The surface covered by the binder is a largely helical face of a tail assembly chaperone. It has a hydrophobic middle of tryptophan, phenylalanine and aliphatic side chains, bordered by polar and charged residues. The binder is a helical minibinder of 87 residues.

Target sequence: MAARKTANPIAAEALSLNIAFVFEGREYSAPPTSEWSIDALEAFENGRILAMLRLILSDEDFSAFRSRHNKVAELNAFITAMQKAQGIAGN

Starting design: SEEEEAFEIILAMLQFMYNALKQQAENNGGNVDKEVVRILIKVAKRQIKEAEEEAEELDDDDEEEIEEFRELIADLEELIRKLEELA

In silico complex, binder last:
Amino acid sequence: MAARKTANPIAAEALSLNIAFVFEGREYSAPPTSEWSIDALEAFENGRILAMLRLILSDEDFSAFRSRHNKVAELNAFITAMQKAQGIAGN
Amino acid sequence: SEEEEAFEIILAMLQFMYNALKQQAENNGGNVDKEVVRILIKVAKRQIKEAEEEAEELDDDDEEEIEEFRELIADLEELIRKLEELA
Repeated sequence: MAARKTANPIAAEALSLNIAFVFEGREYSAPPTSEWSIDALEAFENGRILAMLRLILSDEDFSAFRSRHNKVAELNAFITAMQKAQGIAGN
Repeated sequence: SEEEEAFEIILAMLQFMYNALKQQAENNGGNVDKEVVRILIKVAKRQIKEAEEEAEELDDDDEEEIEEFRELIADLEELIRKLEELA
């Protein structure tokens, strides 16, 4: 089930909406970081970045990413795009 | 190298989470979750140690790759300082 989403990260945080972003021509969305599960944090603590993303993204978005991108550099760029969408690239 | 890119991914995610915590504290006037801060610092310190070990294994002729690890370590150290300010 698709979650409600917005491109405005301040509004998304206040309303607990997913934050939309475009990566390589496809729209993805992720919840604000305050809504990430403890399981996702544990995956990150254990260095399992793809497992963390699977817990953050919808099944549809994760499958779309994995089917279109299989290089480590693409994963790095995806995380950067997600970070920028959440309004956190700057200090 | 693919190993440098793996470190960059973890750095990117650490920066992501730091800025989100900072924004929450600024927007809500609330405390940050100190357990999350502690975990991020733990991950960052582990990454520094692993990056130092990788750089030590490189041939002296690999100057570009050594510099890339040095820059990664500096970024991680700065991030730890910022995280400590939140705690």

All structures and outcomes here are expectations from computer modelling, not measurements, and real binding may differ.

At the start, the binder's first helix lays I9, I10, M13, L14, F16 and M17 across a target patch that includes W36, F44, I49, M52 and I79. Its second helix meets target L41, F44 and E45. Each candidate is built from and compared with the parent sequence, the best design so far. All substitutions are in the binder.

What happens with E to D at position 5 and Q to K at position 23, near opposite ends of the first helix?

Result: Predicted binding is stronger. E5 lay against target V72 and A73, while the shorter D5 keeps only V72. Q23 grazed target G87 and I88, whereas K23 packs against I88. The binder's N19 and the backbone of its F16 also gain hydrogen bonds to target Q83. Neither substitution can be credited alone, and both enter the parent sequence.

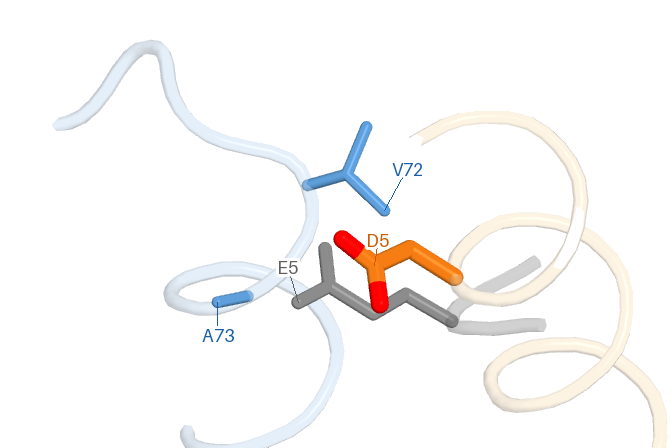
E to D at position 5 beside target V72 and A73, with the old side chain gray, the new one orange and target residues blue. Dashes in these pictures mark polar contacts in a single prediction; a bond that most other predictions lack is treated as absent in the text.

How does A to G at position 12, in the first helix, fare?

Result: The candidate underperforms badly in silico, and the model cannot place it reliably. A12 only brushed target N76 and I79, so its contacts do not explain the size of the loss. The substitution is dropped.

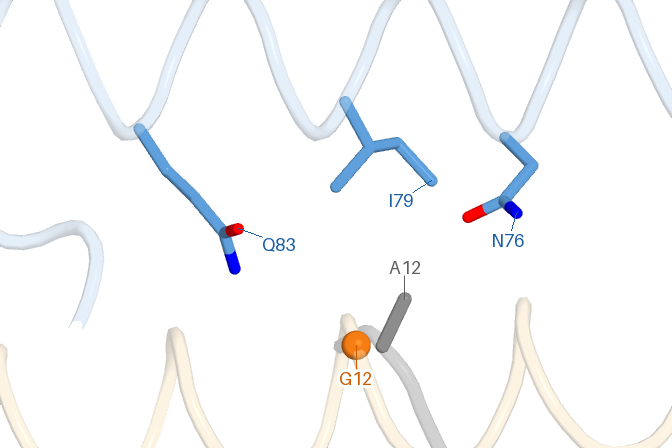
A to G at position 12, with target N76, I79 and Q83.

What about M to I at position 13 with N to L at position 19?

Result: Predicted affinity decreases sharply, with no dependable bound structure. M13 sat against target F44, M52 and I79, while N19 hydrogen-bonded to Q83 and lay against I88. Isoleucine changes the shape of a central side chain, and leucine cannot make that hydrogen bond. Either could matter, and neither is kept.

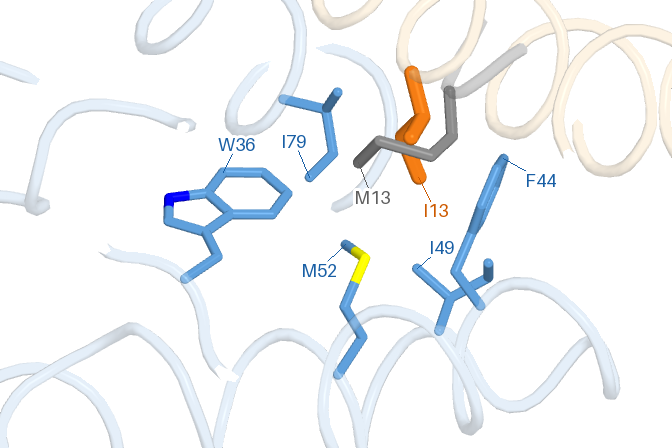
M to I at position 13, with target W36, F44, I49, M52 and I79.

Suppose we make Q to R at position 24 and L to F at position 40, one in each of the first two helices?

Result: Predicted binding is much weaker, and the binder's placement becomes uncertain. Q24 only skimmed target T33 and S34, while L40 rested on F44. Both replacements are larger, so crowding is possible, but their effects cannot be separated. The parent sequence stays.

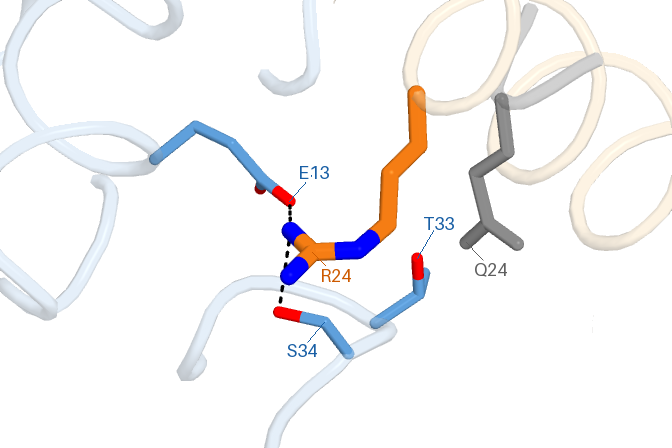
Q to R at position 24, with target E13, T33 and S34.

What follows from M to I at position 17 and V to E at position 43?

Result: Predicted binding is greatly reduced, and no reliable complex emerges. Both original residues lay against target F44, and V43 also met E45. A glutamate there could put negative charge beside an aromatic ring and another acid, though the branched isoleucine may also contribute. Both are discarded.

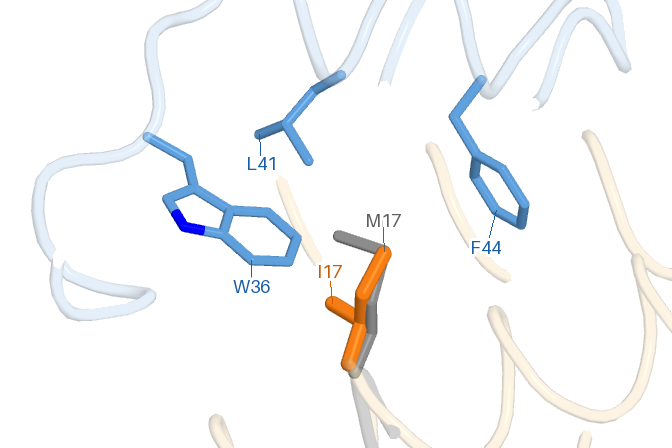
M to I at position 17, with target W36, L41 and F44.

What does M to I at position 13 do on its own?

Result: Predicted affinity decreases. I13 keeps methionine's contacts with target F44, M52 and I79 and adds I49. Farther along the helix, however, the binder's F16 and N19 lose their hydrogen bonds to target Q83, and F16 leaves I88. In this parent sequence, the branched side chain may seat the helix differently. Methionine stays.

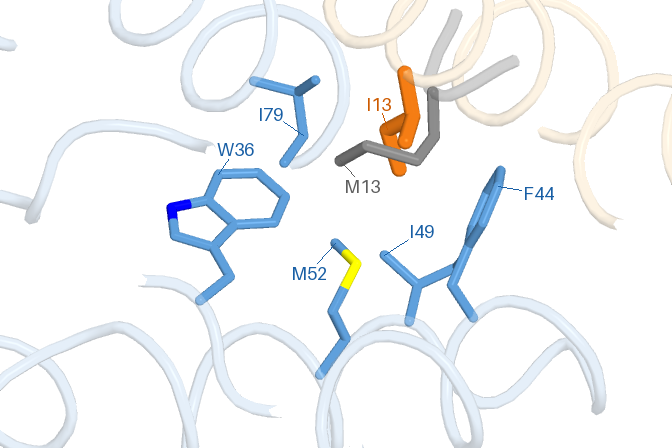
M to I at position 13, among target W36, F44, I49, M52 and I79.

And M to W at position 13?

Result: This candidate falls far behind in silico, with no trustworthy binding arrangement. Methionine fitted among target F44, M52 and I79, and tryptophan's rigid double ring is probably too bulky for that space. It is not adopted.

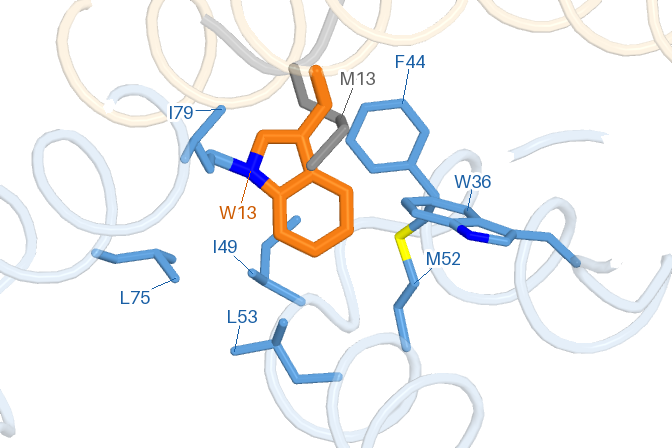
M to W at position 13, with target W36, F44, I49, M52, L53, L75 and I79.

How do E to Q at position 8 and A to V at position 20 fare together?

Result: Predicted binding weakens greatly, and the model finds no convincing placement. E8 lightly touched target N76, and A20 sat against T33. Valine may need more room than T33 allows, although the loss of charge at position 8 cannot be ruled out. Neither carries forward.

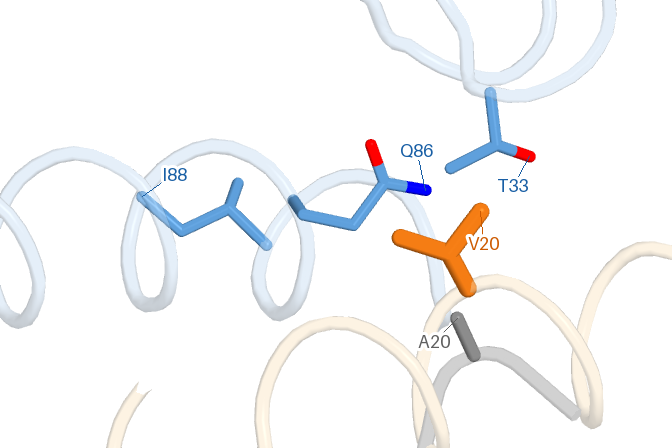
A to V at position 20, with target T33, Q86 and I88.

What comes of Q to S at position 15, midway along the first helix?

Result: Predicted binding is essentially unchanged. Both side chains make only glancing contact with target Q83. The binder's N19 loses its hydrogen bond to Q83, which suggests that this bond is dispensable. The parent sequence keeps glutamine.

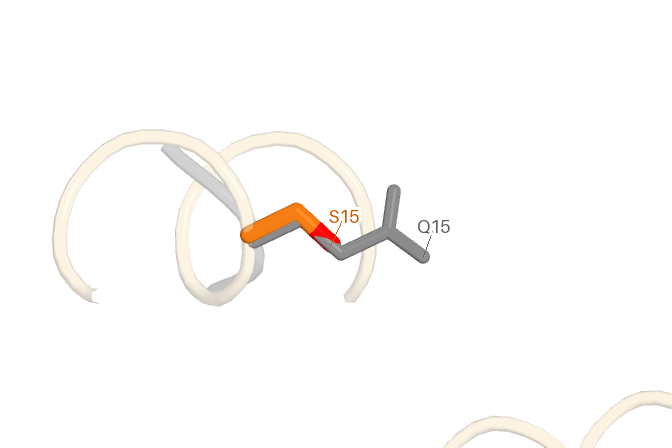
Q to S at position 15, with no target residue close enough to be drawn.

What if we combine I to M at position 9 with R to M at position 46?

Result: Predicted affinity drops steeply, leaving the bound structure unresolved. I9 nestled among target I49, V72, L75 and N76, and R46, in the second helix, hydrogen-bonded to the backbone of E45. Methionine could loosen the first fit and cannot supply the second interaction. Both substitutions are set aside.

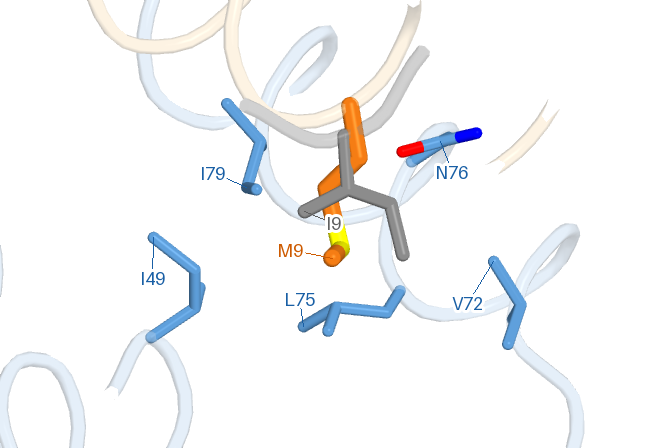
I to M at position 9, with target I49, V72, L75, N76 and I79.

How does the first helix respond to I to F at position 10?

Result: The candidate outperforms the parent sequence in silico. F10 keeps isoleucine's contacts with target F44 and I49 and also reaches G47, while the binder's M17 gains contact with target M52. The broad ring plausibly covers more of this patch, where glycine leaves room. F10 joins the parent sequence.

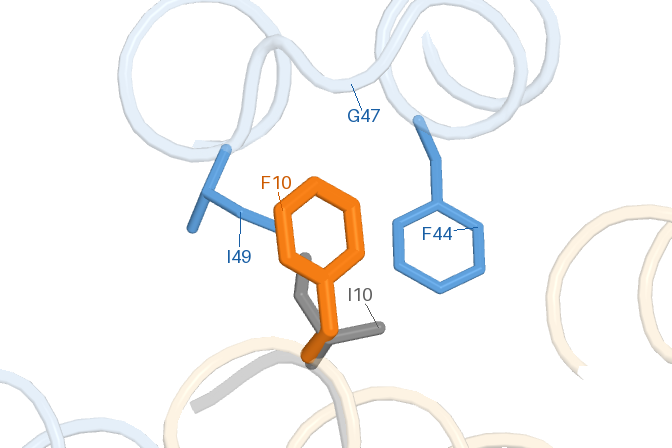
I to F at position 10, with target F44, G47 and I49.

What about F to Y at position 10?

Result: Predicted binding is weaker. Tyrosine hydrogen-bonds to the backbone of target G47 and still lies against G47 and I49, but it loses F44. The new bond apparently does not repay the lost aromatic packing, so phenylalanine remains.

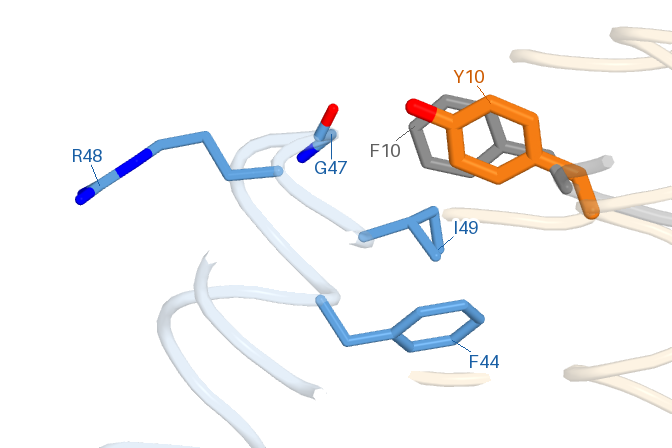
F to Y at position 10, with target F44, G47, R48 and I49.

What happens with A to G at position 20?

Result: Predicted binding is greatly improved. Alanine pressed against target T33, whereas glycine only grazes E13, T33 and Q86. The binder's D5 and E8 gain hydrogen bonds to target N76, and D5 also packs against it. Meanwhile binder I9, F16 and M17 lose contact with target V72, T33 and M52, respectively. Removing the methyl group seems to let the whole helix settle differently. G20 is carried forward.

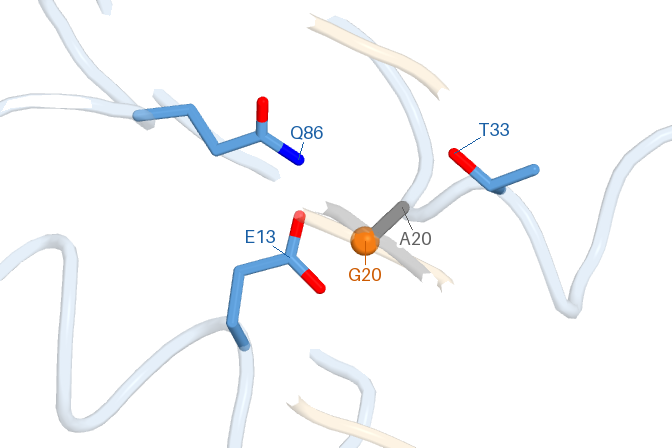
A to G at position 20, with the old binder laid onto the new pose beside target E13, T33 and Q86.

What does M to I at position 13 do in this parent sequence?

Result: Predicted affinity is about the same. I13 keeps target F44, M52 and I79, gives up W36 and M82, and adds I49, while the binder's I39 picks up target L41. The earlier penalty is absent, so tolerance for branching seems to depend on the rest of the interface. Methionine is retained.

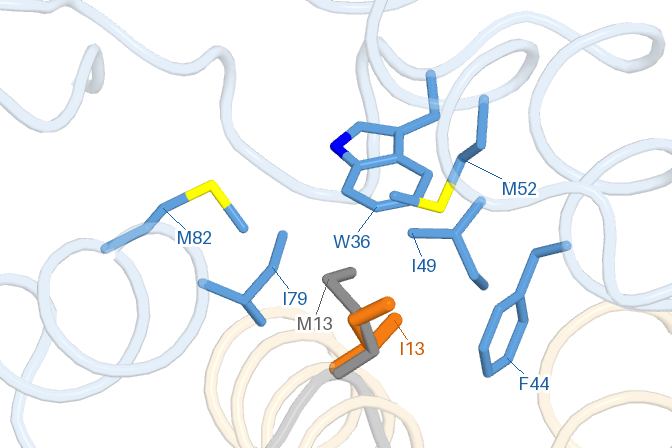
M to I at position 13, with target W36, F44, I49, M52, I79 and M82.

What about K to H at position 82, in the third helix?

Result: The candidate roughly matches the parent sequence in silico. Lysine only brushed target N91, and histidine makes no consistent contact, as might be expected at the fringe of the site. Lysine stays.

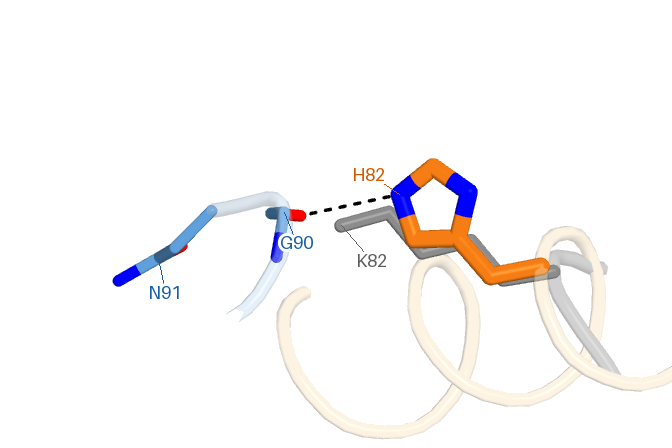
K to H at position 82, with target G90 and N91.

How does A to S at position 12 fare?

Result: Predicted binding is far weaker. Serine keeps alanine's packing on target I79 and adds a hydrogen bond to T80, while the binder's D5 stops packing on target N76. A hydroxyl beside hydrophobic I79 may be costly to bury, though the contacts hardly account for so large a drop. It is not kept.

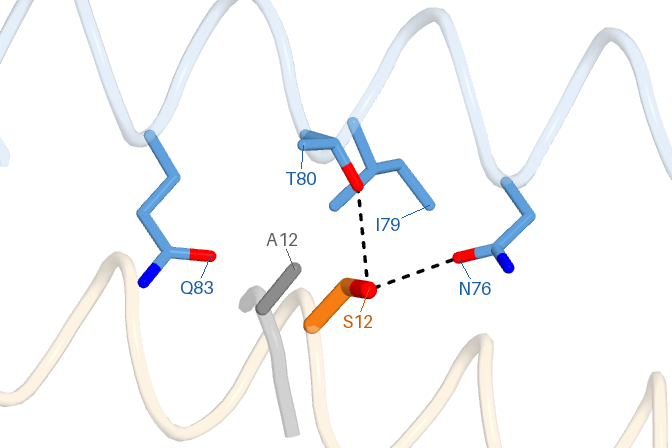
A to S at position 12, with target N76, I79, T80 and Q83.

And A to G at position 12, in the present parent sequence?

Result: Predicted binding barely changes. Alanine's packing on target I79 gives way to faint contact with I79 and Q83. This substitution was very costly in the model before, so its effect appears to depend on the surrounding sequence, in a way the contacts do not explain. Alanine remains.

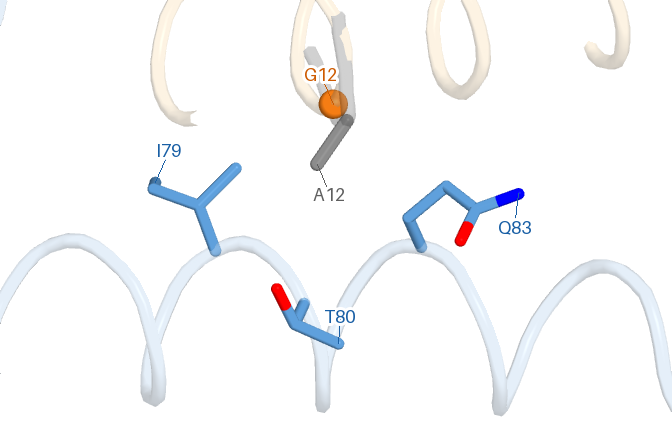
A to G at position 12, with target I79, T80 and Q83.

What follows from G to H at position 20?

Result: Predicted affinity decreases greatly. Where glycine scarcely met the target, histidine packs against P32 and T33 and hydrogen-bonds to both the side chain and backbone of S34. Yet the binder's distant D5 loses its hold on target V72 and N76. The ring probably wedges the helix out of position, and glycine stays.

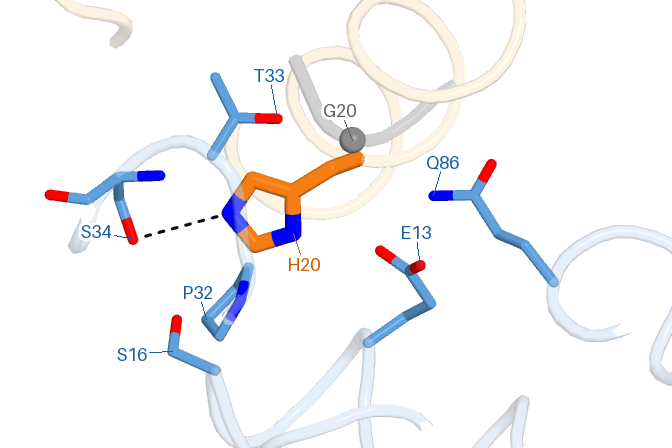
G to H at position 20, with target E13, S16, P32, T33, S34 and Q86.

What do L to A at position 14 and F to W at position 16 do together?

Result: The candidate underperforms by a wide margin in silico. Leucine packed on target F44, which alanine hardly reaches. W16 keeps phenylalanine's packing on target W36, M82, Q83 and Q86 and adds I56, but the backbone hydrogen bond to Q86 disappears. Binder D5 and E8 also lose their bonds to target N76. Lost packing, added bulk or both may be responsible, and the pair is dropped.

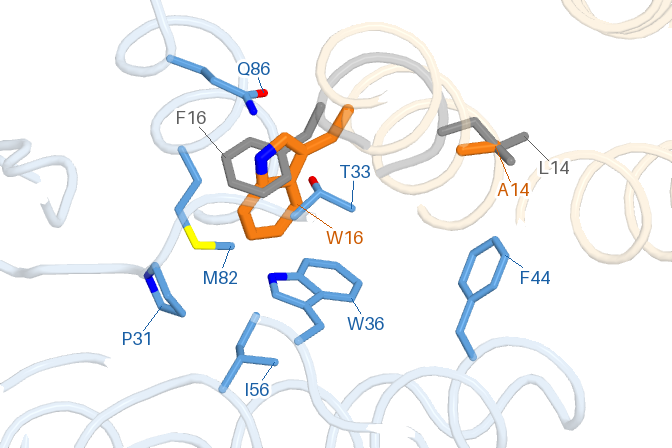
F to W at position 16 and L to A at position 14, with target P31, T33, W36, F44, I56, M82 and Q86.

The best design overall carries E to D at position 5, I to F at position 10, A to G at position 20 and Q to K at position 23. Its predicted binding is far stronger than the starting design's, and its interface is modelled with confidence.

Final design: SEEEDAFEIFLAMLQFMYNGLKKQAENNGGNVDKEVVRILIKVAKRQIKEAEEEAEELDDDDEEEIEEFRELIADLEELIRKLEELA

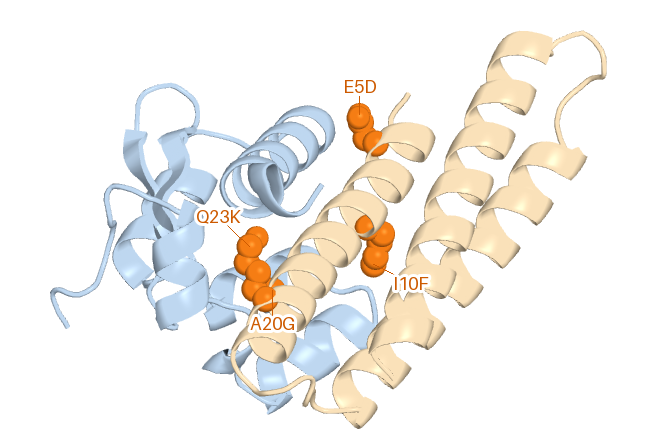
The final complex, with the target pale blue, the binder pale orange and side chains that differ from the start as orange spheres.

So what does this target want from a binder? The predictions favor a hydrophobic core around target F44, supplied by binder F10, M13, L14, M17, L40 and V43, flanked by I9 against target I49 and L75 and by F16 against target W36 and M82. Position 10 does best with a plain aromatic ring. Position 13 suits methionine, or isoleucine in some settings, and position 12 is safest as alanine. At position 20, facing target T33, glycine is favored.

Polar residues line the rim of the final model, although their individual worth is untested. Binder D5 and E8 hydrogen-bond to target N76, K23 to the backbone of Q86 and R46 to the backbone of E45, while K42 forms a salt bridge with E45.

The predictions argue against tryptophan at position 13, bulk at position 20, and hydroxyl groups at positions 10 and 12. Tyrosine, serine and histidine each added hydrogen bonding yet reduced predicted binding, so the model appears to favor a well-seated helix over any single new contact.